Questions and answers on a minibinder for the deamidase CheD

What stands out at this site on the target, the probable chemoreceptor glutamine deamidase CheD from Bacteria candidate phyla? A phenylalanine on a surface loop, a greasy aromatic ring within reach of a partner. CheD enzymes modify glutamines on the receptors bacteria use for chemotaxis.

Target sequence: MRIGIGEIGALRNEGEILSSGIGSCVLVVLYDSNTKVGGAAHILLPDERYSKSDRNENRFPKPAIINLLKEMERLGAEKTKIFARLIGGSSMFETDNHEPIGNKNVSSCRQVLTELGVPITGEDTGGTWGRSVNFNIETGKIKVTTYRIGIKEL

Starting binder, 70 residues: QHFPFLSEEESKKIISAYKKLAKTGDIEKLALFHALFYKMAEKIIMGNVNEKERKKIFDEYFKKMKALLN

Backbone model:
């Protein structure tokens, strides 16, 4: 299963969730190891105030995480056993602070997960590199592949 | 400034388009620009592409990035 921007999805027992080309977006990965139910949400923006479009609420952390939790519970996950990992939230330029949207995305995801009582057990966030994710449902393991886009000063 | 996986000319095009988009204040379009840039970068860096393929990927993604300026 491949998860793109503004998409959510969940699996039970086996399979993989793939997401690639992760820059300022945040992949929210949820897992229940007891039921082997896992899912992901690919976040574009911190909340609806950053968009002029009402299309696809799953671009934002709160509706996306709520909808992902519902799908995982439909597959048999127990909400009190679900934990989260956050991947992404990079910037193209190390020193360019045009309101680093990646940092805002990470902060919003953290806040929503705290409000919903979902513990965060790991993060791979920030920096100026790109990320690819392979989330294995059977094992609960997340493989993060990074690639440097690096601007060097000479 | 220059991205190692792009030519100097291509890097200048990306940076110029980014700066123009940033001046608009449209955060959603900036987020989409970031997404297109990183997808392009992944295809070039991880794809072990030759120069012809690299140039084709740049042209495809830069066209999409420029479209965000409209």
């Amino acid at each position: 299963m491949r998860i793109g921007i503004g998409e959510i999805g969940a699996l039970r027992n086996e399979g993989e969730i793939l997401s690639s080309g992760i820059g300022s977006c945040v992949l929210v990965v949820l897992y229940d190891s007891n039921t082997k139910v896992g899912g992901a949400a690919h976040i574009l923006l911190p909340d609806e105030r950053y968009s002029k479009s009402d299309r696809n609420e799953n671009r934002f952390p709160k509706p996306a995480i709520i909808n992902l939790l519902k799908e995982m519970e439909r597959l048999g996950a127990e909400k009190t056993k679900i934990f989260a990992r956050l991947i992404g939230g990079s910037s193209m330029f190390e020193t360019d602070n045009h309101e680093p949207i990646g940092n805002k995305n990470v902060s919003s995801c953290r806040q929503v997960l705290t409000e919903l009582g979902v513990p965060i057990t790991g993060e791979d966030t920030g920096g100026t590199w790109g990320r690819s994710v392979n989330f294995n449902i059977e094992t609960g393991k997340i493989k993060v592949t990074t690639y440097r886009i690096g601007i060097k000063e000479l | 400034q220059h991205f190692p996986f792009l030519s100097e000319e291509e890097s200048k095009k990306i940076i110029s388009a980014y700066k123009k988009l940033a001046k608009t204040g449209d955060i959603e379009k900036l987020a989409l620009f970031h997404a297109l840039f990183y997808k392009m970068a992944e295809k070039i860096i991880m794809g072990n592409v030759n120069e012809k393929e690299r140039k084709k990927i740049f042209d495809e993604y830069f066209k999409k990035m420029k479209a965000l300026l409209n």

That phenylalanine is the target's F93. In the starting model, the binder's F3, I15 and Y18 pack against it, and the target's M92 lies alongside. The binder's second helix crosses the rest of the site. Its E28 pairs with the target's R59, its Y38 reaches into the middle, and its E42 meets the target's S20, G21, S132 and Y147 at the far end.

How far can the answers below be trusted? Nothing here has been checked at the bench: the structures and the outcomes are all computed predictions. Each mutant is compared with the best design so far, and its mutations are kept only if it is predicted to do better.

Suppose someone swapped in H34→L and E42→D together, both on the binder's second helix. Would that be an upgrade for binding?

Result: Yes, a predicted upgrade, and both mutations are carried forward. H34 touches the target's S24 and M92; L34 keeps only M92. E42 hydrogen-bonds to S20, S132 and the backbone of G21, while the shorter D42 bonds to S132 and Y147. Leucine's nonpolar side chain probably suits M92 better than histidine does, but this mutant cannot divide the credit.

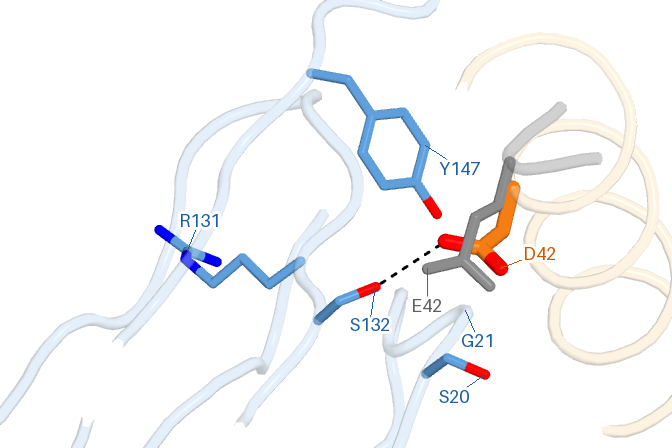
Close-up of E42→D with the target's S20, G21, R131, S132 and Y147 in blue, the old side chain in gray and the new one in orange. Only one of the repeated predictions is pictured each time, with dashes for its possible hydrogen bonds; some don't hold up in repeat predictions, and the text doesn't count them.

How would you describe the impact of D42→E on binding, with L34 left in place?

Result: Negative, most likely, so D42 stays. E42 regains the hydrogen bond to the backbone of the target's G21 and keeps the one to S132, but loses the one to Y147. Nearby, the binder's Y38 loses contact with the target's I22 and S90. The contacts don't clearly explain the drop, though it suggests that D42 contributes to the gain in the first mutant.

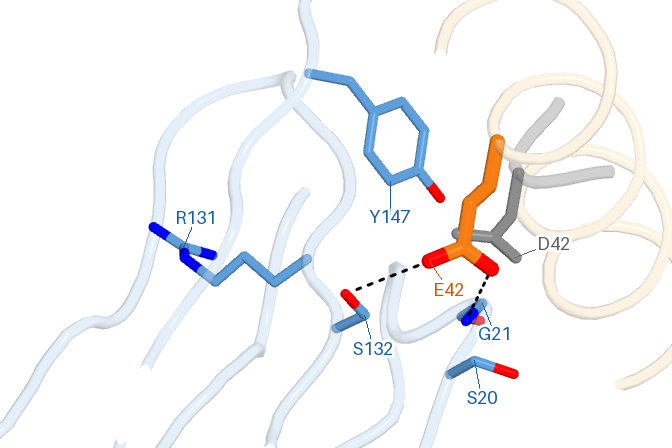
Close-up of D42→E beside the target's S20, G21, R131, S132 and Y147.

Would it be possible to say how binding shifts, if at all, with the L34→I variant of this binder?

Result: It shifts upward, by prediction, and I34 joins the best design so far. L34 packs against the target's M92; I34 packs against F93 instead. Both side chains are nonpolar, so the gain may come from a better fit to the aromatic ring. D42 loses its hydrogen bond to Y147 but keeps the one to S132.

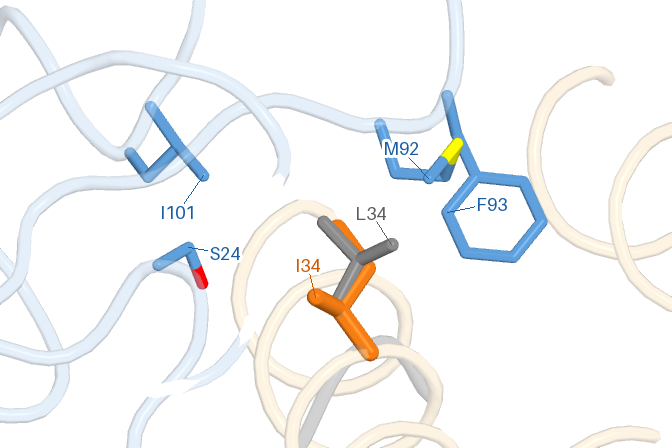
Close-up of L34→I with the target's S24, M92, F93 and I101.

Suppose someone swapped in I34→R. Would that be an upgrade for binding?

Result: No, a large predicted downgrade, and I34 is kept. R34 still packs against the target's F93 and gains a salt bridge with D96. Even so, placing a charge beside M92 and F93 is probably costly, and the new salt bridge does not appear to repay it. Y38 also loses its hydrogen bond to the backbone of the target's T128.

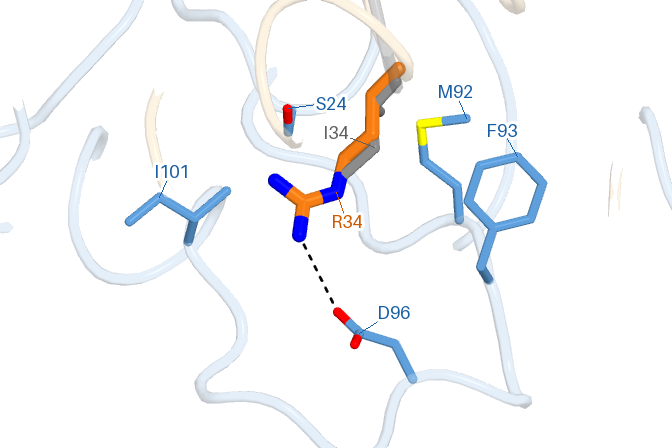
Close-up of I34→R with the target's S24, M92, F93, D96 and I101.

How would you describe the impact of E28→H, near the start of the second helix, on binding?

Result: Negative, most likely, and E28 remains. E28 packs on the target's L45 and S51, hydrogen-bonds to S51 and forms a salt bridge with R59. H28 keeps L45 and a hydrogen bond to R59, but loses S51. Histidine lacks glutamate's negative charge, which probably makes it a weaker partner for the positive R59.

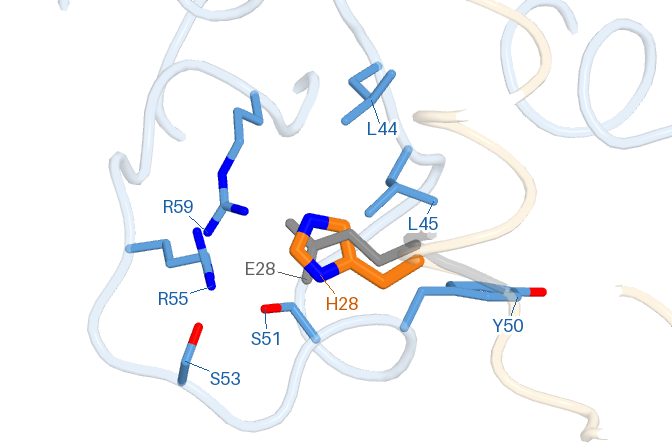
Close-up of E28→H with the target's L44, L45, Y50, S51, S53, R55 and R59.

How does binding shift, if at all, when I34→H and D42→G are made together?

Result: It shifts sharply downward, by prediction, so neither mutation is kept. H34 leaves the target's F93 for S24 and M92. G42 has no side chain to hydrogen-bond with S132, and only grazes Y147. Polar histidine is probably a poor match for this greasy patch, but this mutant alone cannot separate the two changes.

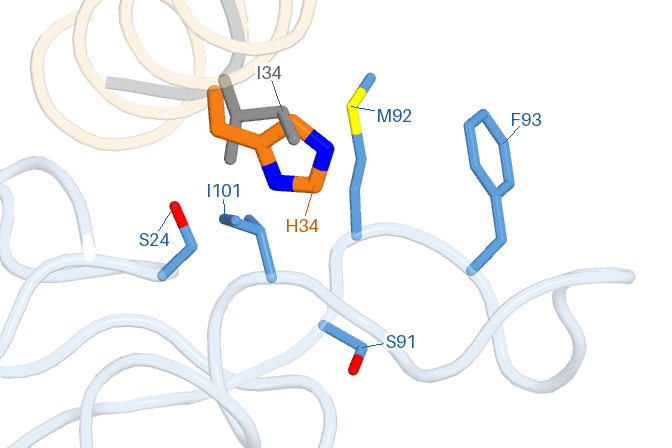
Close-up of I34→H with the target's S24, S91, M92, F93 and I101.

Suppose someone swapped in P4→R, in the loop that leads into the binder's first helix. Would that be an upgrade for binding?

Result: No, more of a wash by prediction, and P4 stays. P4 packs on the target's G150. R4 keeps that contact, adds a backbone-to-backbone hydrogen bond with G150, and also packs on K152. Arginine and K152 are both positive, which may offset the added contact.

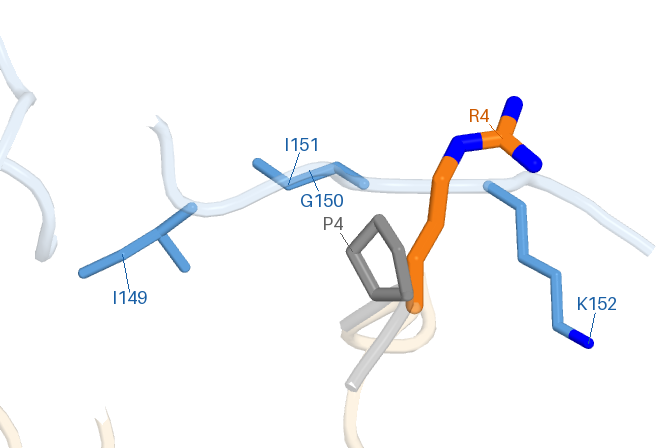
Close-up of P4→R with the target's I149, G150, I151 and K152.

How would you describe the impact of D42→G on binding when it is made alone?

Result: Negligible, most likely, and D42 is retained. The hydrogen bond to the target's S132 and the packing on G21 disappear, leaving a slight touch on Y147, while Y38 picks up W129. The lost hydrogen bond is probably worth little overall. This also suggests that H34, rather than G42, accounts for most of the large loss when the two are combined.

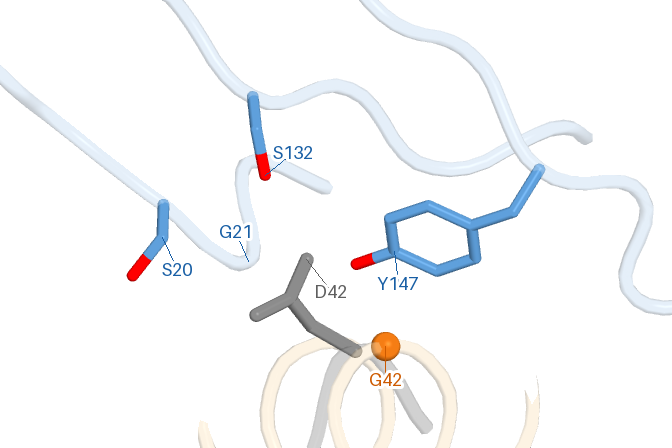
Close-up of D42→G with the target's S20, G21, S132 and Y147.

How does binding shift, if at all, with F5→I in the leading loop and E28→I on the second helix?

Result: It shifts sharply downward, by prediction, and both originals stay. F5 packs on the target's I149, which I5 hardly reaches. I28 packs on L45, Y50 and S51 but gives up the hydrogen bond to S51 and the salt bridge with R59. An uncharged isoleucine cannot pair with R59, a likely part of the loss, though the share of each mutation is unknown.

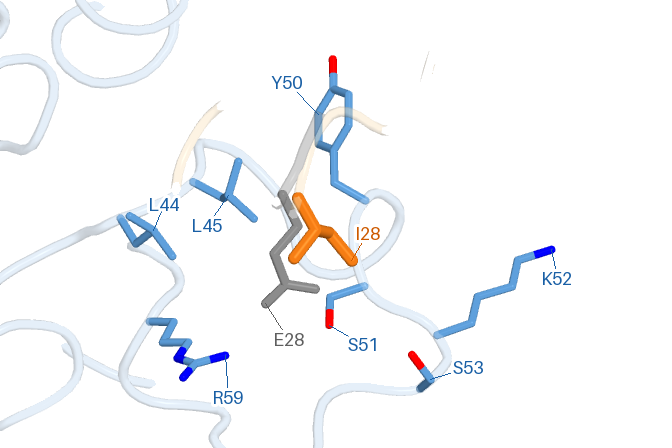
Close-up of E28→I with the target's L44, L45, Y50, S51, K52, S53 and R59.

Suppose someone swapped in A31→L and I45→L, both on the second helix. Would that be an upgrade for binding?

Result: No, a large predicted downgrade, and neither is adopted. A31 packs on the target's L44; L31 touches L44, L45 and I101. L45 of the binder keeps the contact that I45 has with Y147. The contacts therefore grow while the prediction falls. The bulkier L31 may crowd the site, but the two mutations are not separated.

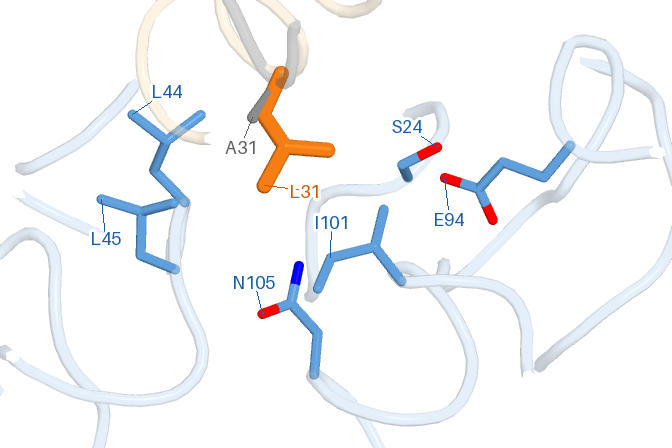
Close-up of A31→L with the target's S24, L44, L45, E94, I101 and N105.

How would you describe the impact on binding of I14→E, on the first helix, combined with A31→I?

Result: Strongly negative, most likely, so I14 and A31 stay. I14 packs on the target's F93, whereas E14 has no lasting contact with the target. I31 gains L45 and I101 while keeping L44. Replacing a nonpolar side chain with a charged one near F93 is a likely cost, but the effect of I31 cannot be isolated.

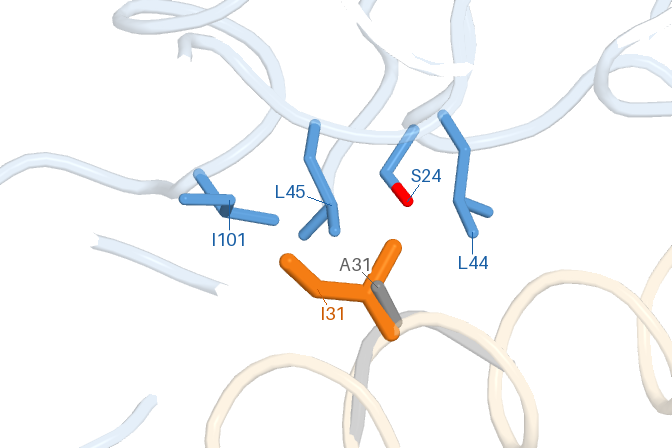
Close-up of A31→I with the target's S24, L44, L45 and I101.

How does binding shift, if at all, with F3→D in the leading loop and E28→S on the second helix?

Result: It shifts sharply downward, by prediction, and the pair is dropped. F3 packs on the target's M92, F93, I149 and I151; D3 holds none of them. S28 packs on S51 and forms a backbone-to-backbone hydrogen bond with Y50, but loses R59. Trading an aromatic ring for a charge in a greasy pocket is probably harmful, though E28→S may share the blame.

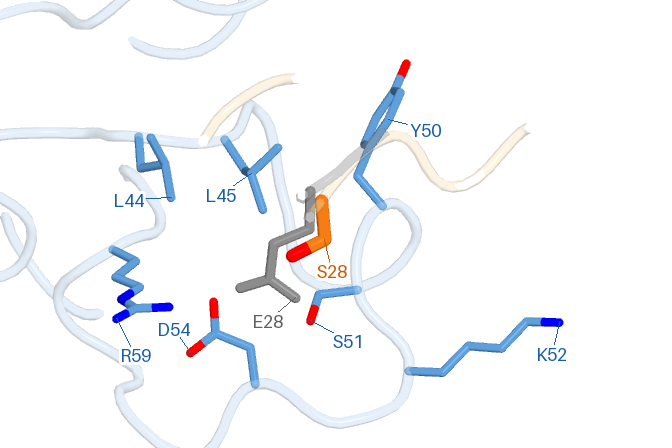
Close-up of E28→S with the target's L44, L45, Y50, S51, K52, D54 and R59.

Suppose someone swapped in E28→A and D42→S, at opposite ends of the second helix's contact face. Would that be an upgrade for binding?

Result: No, a predicted downgrade, and neither is carried forward. A28 keeps only its packing on the target's S51, losing L45 and the salt bridge with R59. S42 packs on Y147 but no longer hydrogen-bonds to S132. Alanine cannot replace glutamate's charge, a plausible reason for the loss, though the mutations came together.

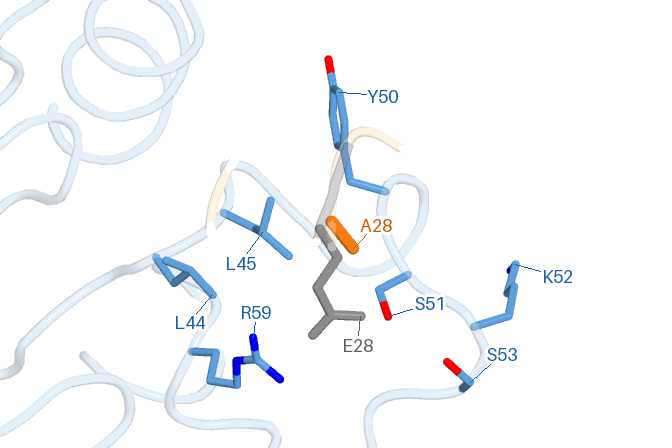
Close-up of E28→A with the target's L44, L45, Y50, S51, K52, S53 and R59.

How would you describe the impact of Y38→F, in the middle of the second helix, on binding?

Result: Negligible, most likely, and Y38 stays. F38 loses the side-chain hydrogen bond to the backbone of the target's T128, but still packs on I22, G23, M92, G130 and I149. The backbone hydrogen bond to Y147 also remains. The aromatic ring probably matters more here than the hydroxyl.

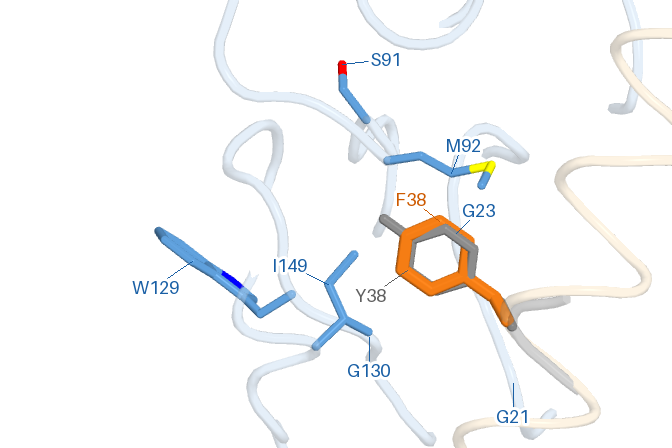
Close-up of Y38→F with the target's G21, G23, S91, M92, W129, G130 and I149.

How does binding shift, if at all, with the E28→R variant of this binder?

Result: It shifts downward, by prediction, and E28 is kept. R28 still packs on the target's L45 and S51, but the hydrogen bond to S51 is gone and the salt bridge gives way to two positive charges close together. Repulsion between R28 and the target's R59 is the likely reason.

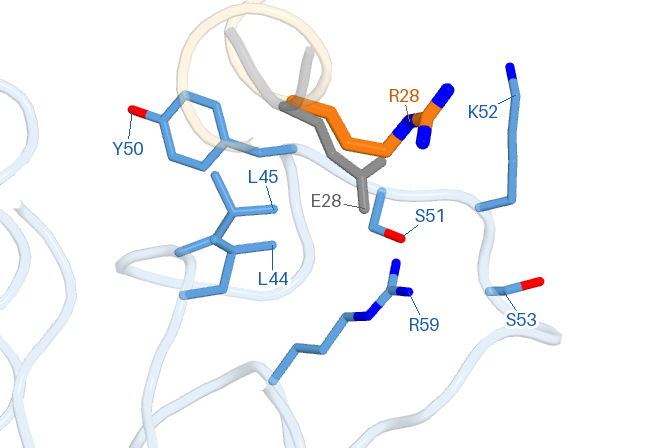
Close-up of E28→R with the target's L44, L45, Y50, S51, K52, S53 and R59.

Suppose someone swapped in E28→D, the same charge on a shorter side chain. Would that be an upgrade for binding?

Result: No, a large predicted downgrade, so E28 holds its place. D28 keeps every contact listed for E28: packing on the target's L45 and S51, the hydrogen bond to S51 and the salt bridge with R59. The contacts do not explain the loss. It does show that a negative charge at this position is not enough by itself.

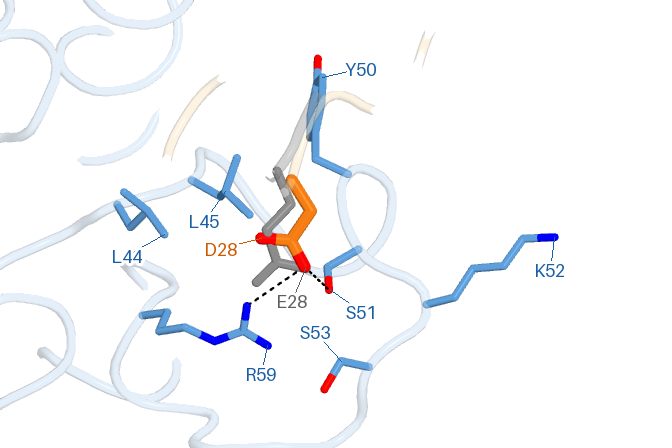
Close-up of E28→D with the target's L44, L45, Y50, S51, K52, S53 and R59.

How would you describe the impact of E28→L on binding?

Result: Negative, most likely, and the mutation is set aside. L28 keeps the packing on the target's L45 and S51 but loses the hydrogen bond to S51 and the salt bridge with R59. A nonpolar side chain leaves R59 without a charged partner, which probably outweighs the packing that remains.

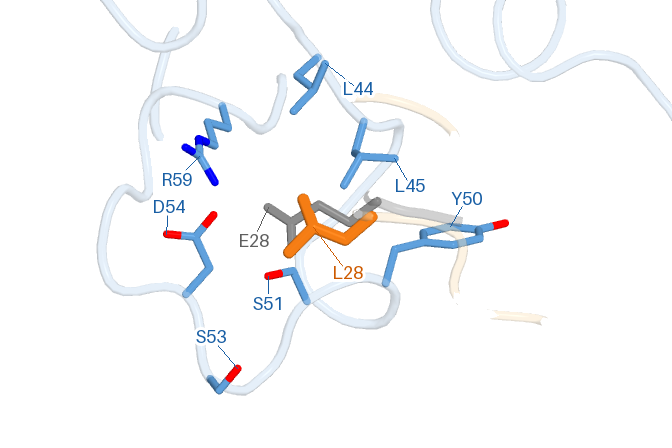
Close-up of E28→L with the target's L44, L45, Y50, S51, S53, D54 and R59.

How does binding shift, if at all, with the E28→N variant?

Result: It shifts sharply downward, by prediction, and E28 remains. N28 packs on the target's L45 but loses S51 and the salt bridge with R59. Asparagine is polar but uncharged, so it probably cannot make up for the lost charge pairing.

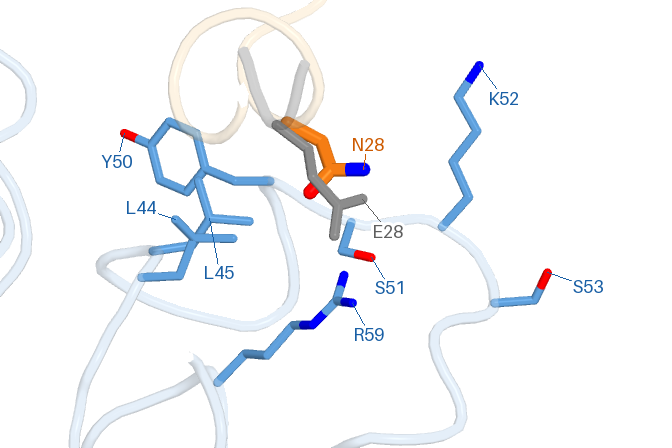
Close-up of E28→N with the target's L44, L45, Y50, S51, K52, S53 and R59.

Suppose someone swapped in F5→V together with E28→D. Would that be an upgrade for binding?

Result: No, a large predicted downgrade, and neither mutation is kept. V5 loses the packing that F5 has on the target's I149. D28 keeps its salt bridge with R59 and adds a backbone-to-backbone hydrogen bond with Y50. Since E28→D alone already brings a large predicted loss, the added cost of the smaller V5 cannot be judged.

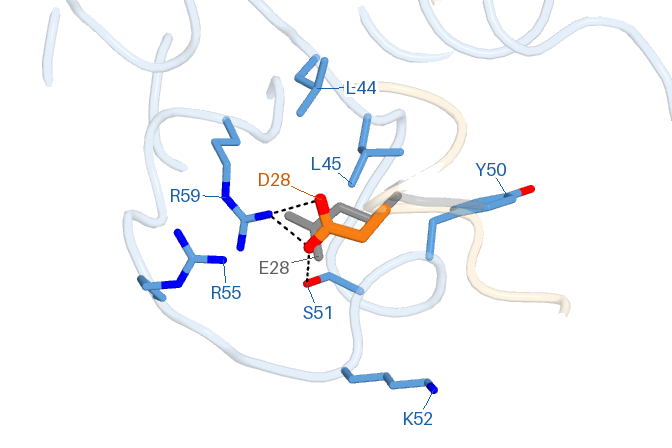
Close-up of E28→D, from the mutant that also carries F5→V, with the target's L44, L45, Y50, S51, K52, R55 and R59.

Which design comes out on top? The one with I34 and D42, which differs from the start only by H34→I and E42→D and is predicted to be far better than it.

Final design: QHFPFLSEEESKKIISAYKKLAKTGDIEKLALFIALFYKMADKIIMGNVNEKERKKIFDEYFKKMKALLN

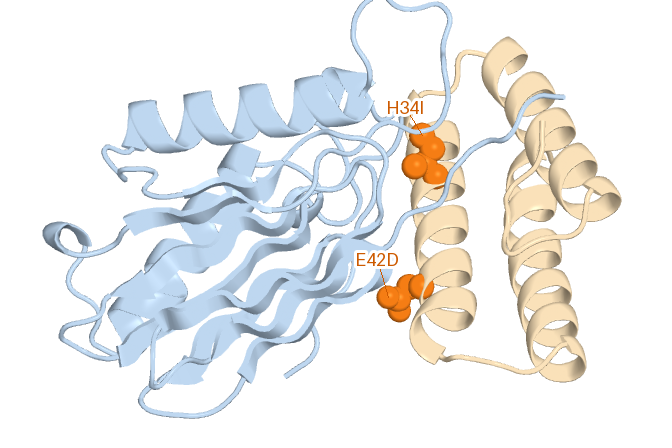
The whole final complex, with the target in pale blue, the binder in pale orange and the side chains that differ from the start as orange spheres.

What does this target want from a binder? Around its M92 and F93, the predictions favor nonpolar side chains. At position 34, isoleucine does best, leucine comes next, and arginine is far worse; histidine also looks poor, judging from its combination with a nearly neutral G42. F3 and I14 face the same patch, and the mutants that put acids there do badly, though each carries a second mutation.

Opposite the target's R59, the predictions favor glutamate at position 28. Every replacement tried there scores worse, alone or in combination. Losing or reversing the charge is a likely problem, yet aspartate fails with its salt bridge intact, so length may matter too.

At position 38, an aromatic ring appears to be what counts, since tyrosine and phenylalanine are predicted to be about equal. At position 42, aspartate is favored over glutamate, but glycine does about as well, so the hydrogen bond to the target's S132 looks dispensable. Position 4 tolerates arginine without a clear gain.

What should be avoided? Charge against the M92 and F93 patch, and any substitute for E28 tried so far. Be wary, too, of enlarging A31 or trimming F5: the mutants that do so are predicted to be far worse, but always with another mutation present. More contacts do not guarantee a better prediction.